# Mutations in a minibinder directed at the copper chaperone CopZ

The site on the Bacteroidota copper chaperone CopZ posed a problem of mixed chemistry: its helices presented aliphatic and aromatic side chains close to lysines and hydroxyl groups. A binder had to cover the nonpolar surface while leaving polar groups paired or exposed to water.

Target sequence: MKTIIEIQNLKCGGCEKTITDNLSKIAGVSDVVVDHETSTVNLEYVSEDSLRKVIEKLSKLGYPVTGEKNDIGKKATSYVSCMIGKITS

Starting binder, 76 residues: DDEDEKALKEIQKAQERLTKAIERGDIDELRKAGEELVEVIEKNADALGEEDADDILEFLEENFDDMVDAAKKRLR

Structure prediction before any mutation:
Amino acid sequence: MKTIIEIQNLKCGGCEKTITDNLSKIAGVSDVVVDHETSTVNLEYVSEDSLRKVIEKLSKLGYPVTGEKNDIGKKATSYVSCMIGKITS
Amino acid sequence: DDEDEKALKEIQKAQERLTKAIERGDIDELRKAGEELVEVIEKNADALGEEDADDILEFLEENFDDMVDAAKKRLR
């Protein structure tokens, strides 16, 4: 199954590395591609449980799905996620 | 609001110190800057929300060795 998820706080190239690395670790998730221009994540998943875990992980990394709560804590998390992605590239 | 903006600015400043330490390959400064970033997150935990502050700290802990490795590559 394939999906395209629009997310918030996607500002820099380091964010793509963090998202790709962390989502690819989720069982039943593959072919993770981040599109910075559209602020979307494309992926393949095997079950709705896998997709739920993707959405939860995106929020924990500071990239909540468009329409979800995006307060200061989520923005701060995205700053750290972006920094780590740049550093570990 | 002003309290939220101050918290984000402090985090960004501590991150800049950390990033500069890595770019210079300065391991001692990296450890000090990492401690400063942790302190900034803890100080602002109420503004950030405890769950998000905990997630940030966990993420920093999980990736600290990779940060040290990045700094060591600059010494070469």

All structures and changes in binding described here were computational predictions, not experimental observations. Each variant was made from, and compared with, the best design up to that point, called the incumbent.

(1) I56E and D66E, both in binder helix 3, sharply decreased predicted affinity and were discarded. I56 had rested against target A76, T77 and V80, and D66 against target T88. The variant could not be placed reliably on the target. Putting a carboxylate into the largely nonpolar surroundings of position 56 was a plausible cause, although the mutations were not tested separately.

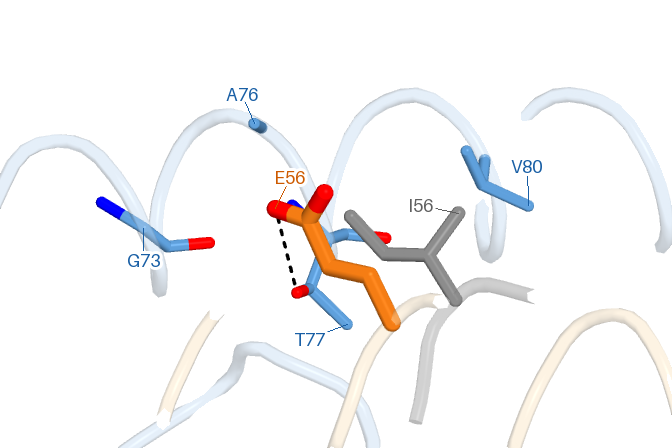
I56E beside target G73, A76, T77 and V80, with the old side chain gray, the new one orange and target residues blue. In every panel, a dashed line is a polar contact in that particular model; only those that persist from model to model count as bonds in the text.

(2) Q15R, in helix 1, was predicted to impair binding and was not kept. Glutamine had contacted target Y79, V80 and M83 and hydrogen-bonded to the backbones of Y79 and V80. Arginine preserved the Y79 and M83 interactions but lost those with V80, suggesting that a long, charged side chain fitted this hydrophobic patch less well.

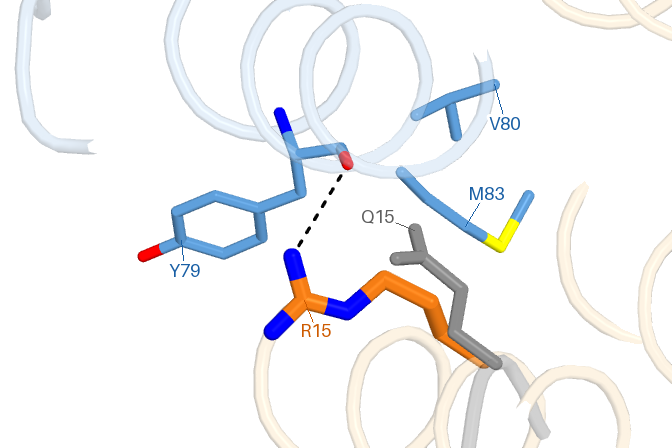
Q15R with target Y79, V80 and M83.

(3) L60W, in helix 3, was predicted to be severely damaging, so leucine stayed. Leucine had touched target V80, whereas tryptophan met target M83. Binder Q15 also lost its packing against V80, and the salt bridge to target K60 passed from binder D55 to E58. The bulky indole probably disturbed the fit of neighboring residues.

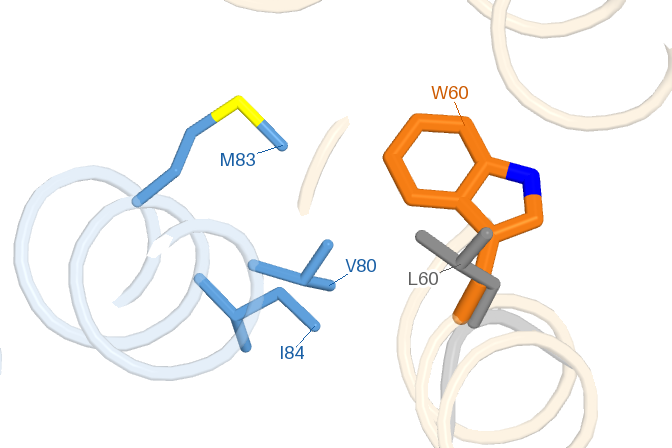
L60W with target V80, M83 and I84.

(4) With D52S, in helix 3, predicted affinity increased, and the variant became the incumbent. Aspartate had lain against target G73 and K74, forming a salt bridge and a backbone hydrogen bond with K74, but it was also close to the like charge of target D71. Serine retained only the G73 contact. Relief of that repulsion by a small polar residue may have outweighed the lost bonds.

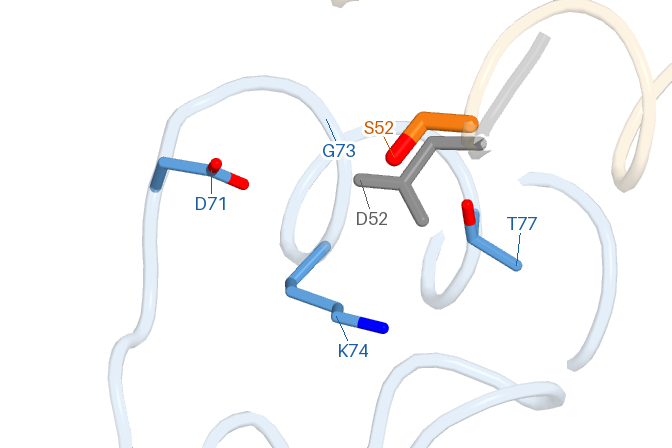
D52S with target D71, G73, K74 and T77.

(5) I56M left predicted affinity essentially unchanged, and isoleucine was retained. Methionine covered the same target residues, A76, T77 and V80, although binder L48 lost contact with target I72 and G73, and binder F59 with target V80. The position appeared to accept another nonpolar side chain of similar volume.

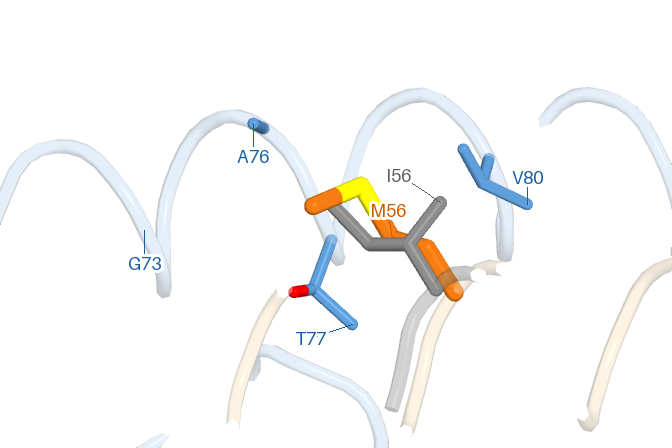
I56M with target G73, A76, T77 and V80.

(6) F59W, in helix 3, made the design less likely to bind, by the model, and was dropped. Phenylalanine had reached target T18, L61, V80, S81 and I84. Tryptophan gave up V80 and S81, and binder Q15 lost its hydrogen bond to the V80 backbone. The larger ring may have kept the binder from settling against this helix.

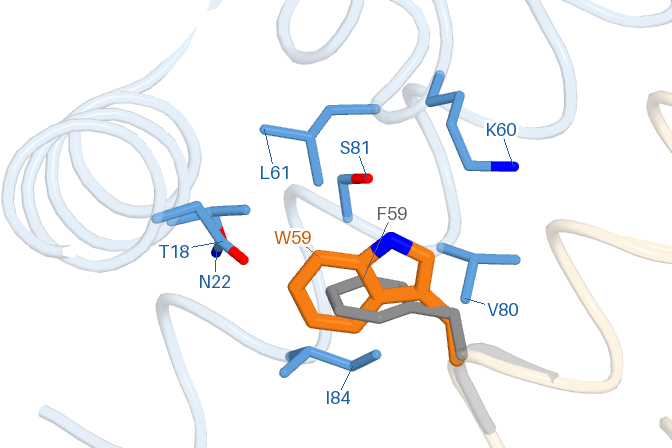
F59W among target residues including T18, L61, V80, S81 and I84.

(7) Q15I in helix 1 and K73R in helix 3 were together predicted to improve binding, and both were carried forward. Isoleucine gave up glutamine's hydrogen bonds but still covered target Y79, V80 and M83 and added I84. Binder K73 had lacked a stable partner, whereas arginine hydrogen-bonded to the backbone of target T88. Binder E58 also gained a salt bridge to target K60. Better hydrophobic matching and the new polar links could each have contributed, so neither mutation could be credited alone.

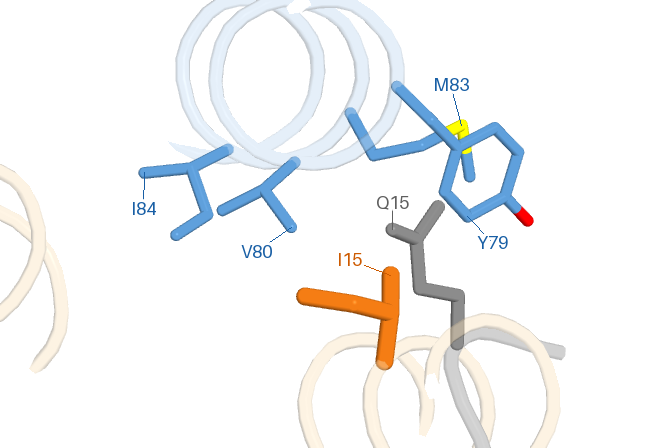
Q15I with target Y79, V80, M83 and I84.

(8) D55A, in helix 3, decreased predicted affinity and was rejected. Alanine still touched target K60 but could not replace aspartate's salt bridge to it. Charge pairing therefore seemed to matter here, although binder contacts with target I84, I87 and T88 also shifted.

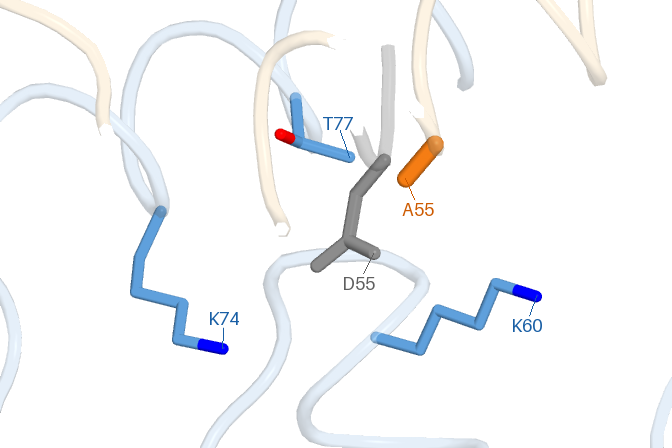
D55A with target K60, K74 and T77.

(9) F59L was predicted to be advantageous and gave a new incumbent. Phenylalanine had by now been contacting target L61, S81 and I84, whereas leucine sat against V80 and I84. Binder L8, L18 and L48 gained contacts with target Y79, M83 and I72, respectively, while helix 1 lost some with target I84 and I87. Taken with F59W, this suggested that a smaller hydrophobic residue allowed better seating.

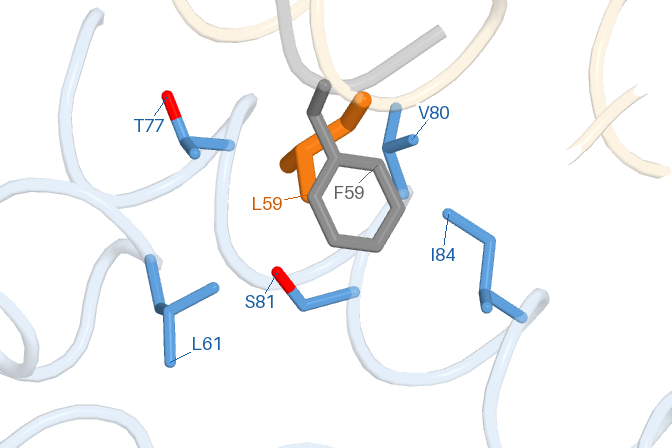
F59L with target L61, T77, V80, S81 and I84.

(10) Combining L18H in helix 1 with M67I in helix 3 was predicted to impair binding, and neither was kept. Histidine preserved leucine's contact with target M83. Isoleucine leaned on target I87, where methionine had only grazed M83, I84 and I87. However, binder L59 lost contact with target V80 and I84. That loss, or a polar imidazole beside M83, might have accounted for the decline.

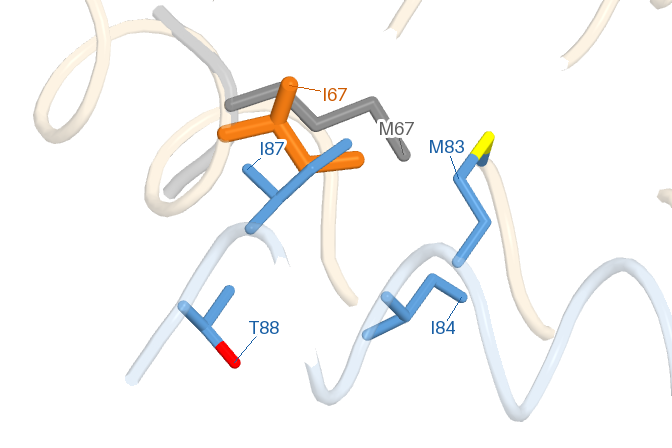
M67I with target M83, I84, I87 and T88.

(11) Predicted affinity decreased steeply with S52V, so serine remained. Both residues touched only target G73, and the contacts did not explain the result. Valine's branching, lack of a hydroxyl or both may have suited this spot poorly; absence of charge was evidently not sufficient.

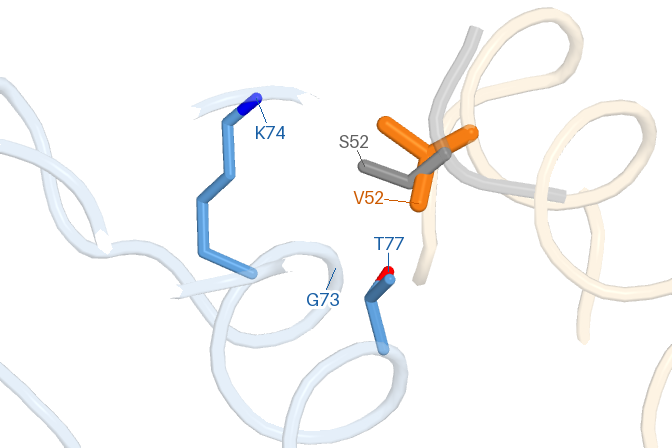
S52V with target G73, K74 and T77.

(12) I11Y, I15M, A47I and N63W, spread over all three helices, were predicted to be highly damaging and were discarded. Previously, I15 had covered target Y79, V80 and M83, N63 had met target I84, and I11 and A47 had brushed target A76 and I72, respectively. The binder adopted a different pose in which none of the new residues held a lasting contact. Added bulk may have obstructed the original arrangement, but no single mutation could be blamed.

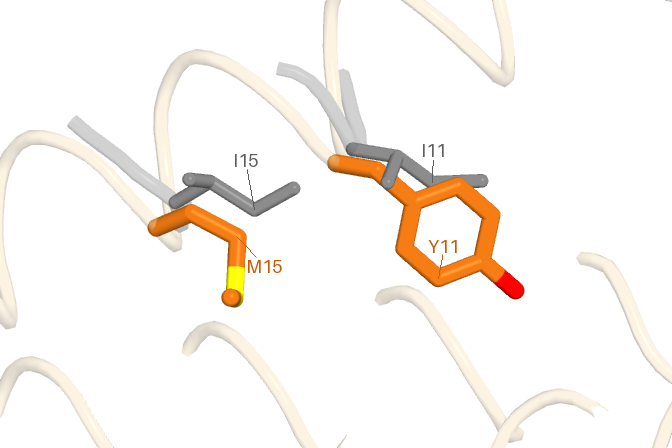
I15M and I11Y, with the old binder superimposed on the new pose and no target residue near enough to be drawn.

(13) I11V and E23M, both in helix 1, were predicted to be tolerated without clear benefit, and the incumbent stood. Valine, like isoleucine, only skimmed target A76. Methionine made marginal contact with target I87, where glutamate had no persistent partner. Such light contacts were consistent with a neutral outcome.

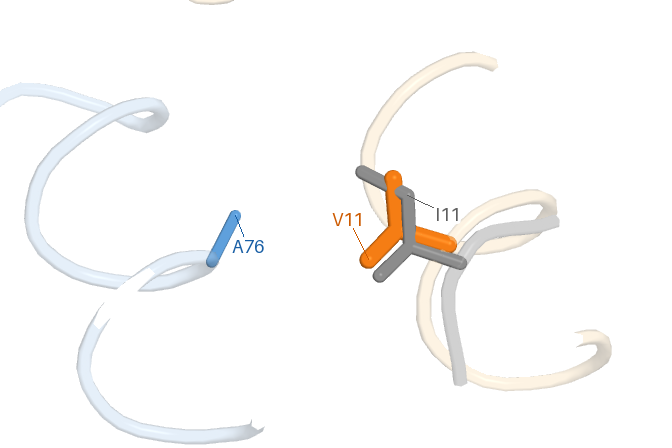
I11V with target A76.

(14) L8M, Q12L and E23M in helix 1, with G34H in helix 2, increased predicted affinity, and all were adopted. M8 kept leucine's contacts with target I72, K75, A76 and Y79. L12 and M23 engaged target Y79 and I87, respectively, which their polar predecessors had not consistently done. Position 34 stayed off the interface, and binder I56 lost contact with target V80. Wider nonpolar coverage was a likely explanation, though replacing glycine might also have steadied helix 2. The individual contributions were unresolved, and E23M had brought no gain alongside I11V.

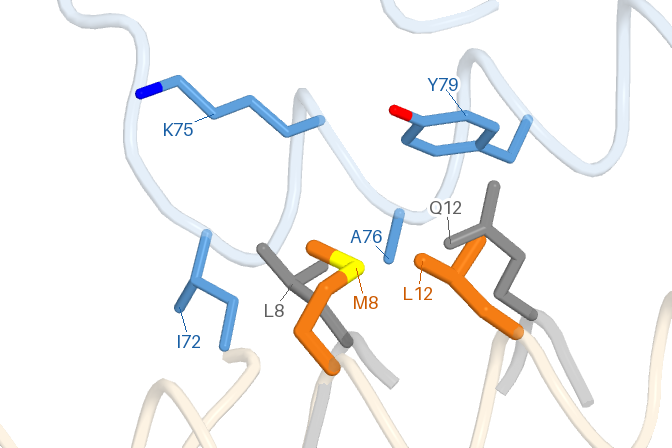
L8M and Q12L with target I72, K75, A76 and Y79.

(15) D4E in helix 1 and A33T in helix 2 made no appreciable difference to predicted binding and were not retained. Either acidic residue lay against target I72, and neither residue at position 33 engaged the target consistently.

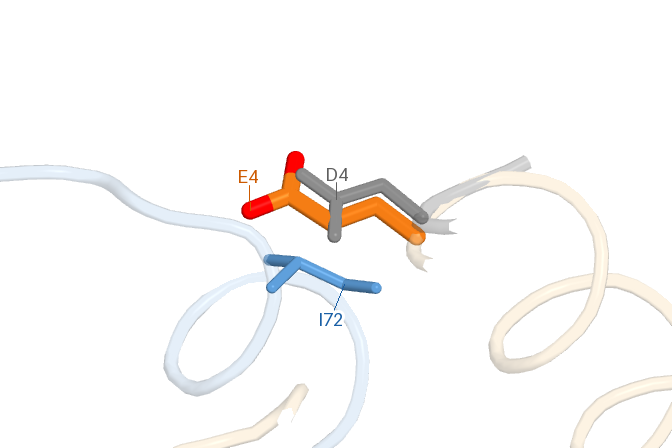
D4E with target I72.

(16) The variant carrying S52N, D55G, I56V and E58L, all in helix 3, was less likely to bind, by the model, and was set aside. Asparagine kept the target G73 contact and added hydrogen bonds to target D71 and K74. However, the salt bridges from D55 and E58 to target K60 disappeared, valine reached target T77 but no longer A76, and binder L59 lost target V80 and I84. These losses, perhaps with glycine loosening the helix, presumably outweighed the new bonds.

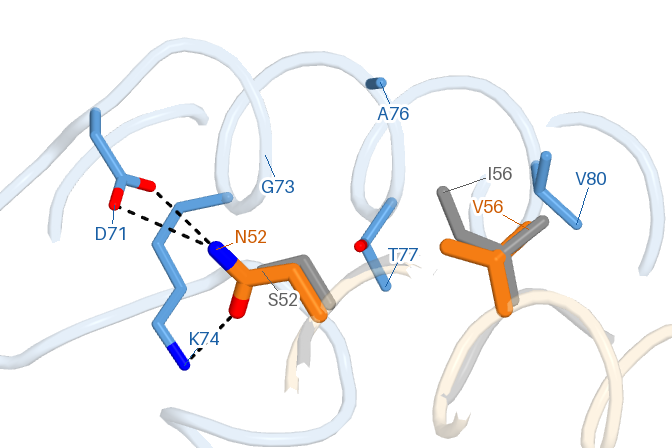
S52N and I56V with target D71, G73, K74, A76, T77 and V80.

The best design was variant 14, which carried L8M, Q12L, Q15I, E23M, G34H, D52S, F59L and K73R. It was predicted to bind far better than the starting design, and its interface was modelled with confidence.

Final sequence: DDEDEKAMKEILKAIERLTKAIMRGDIDELRKAHEELVEVIEKNADALGEESADDILELLEENFDDMVDAAKRRLR

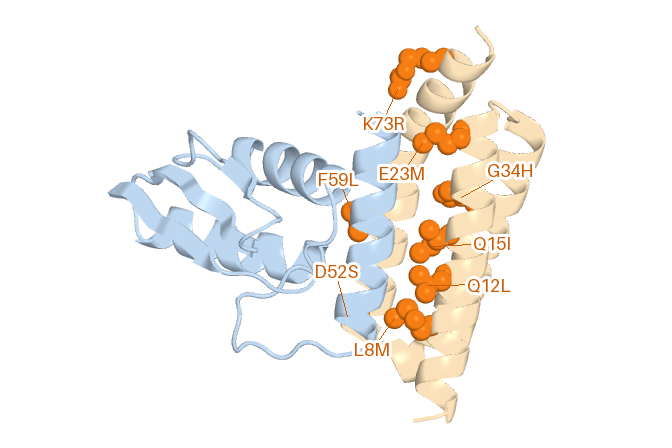
The final complex, with the target pale blue, the binder pale orange and side chains that differ from the start as orange spheres.

Overall, the predictions favored a continuous nonpolar face along the target from I72 to I87. At its center, binder I15, I56, L59 and L60 supplied medium-sized aliphatic side chains for target A76, T77, Y79, V80, M83 and I84, with methionine also tolerated at position 56. Binder M8, L12 and L48 extended this face over target I72 to Y79, while binder L18, I22, M23 and M67 covered target M83 and I87.

At the polar margins, the model preferred a small serine at binder position 52, beside target G73, and an aspartate at position 55 to pair with target K60. Binder E58 shared that lysine, and binder R73 reached the backbone of target I87, although neither was tested alone. The predictions argued against tryptophan at binder positions 59 and 60, arginine at 15, aspartate or valine at 52, and removal of the position 55 salt bridge. Less directly, they also disfavored a negative charge at position 56.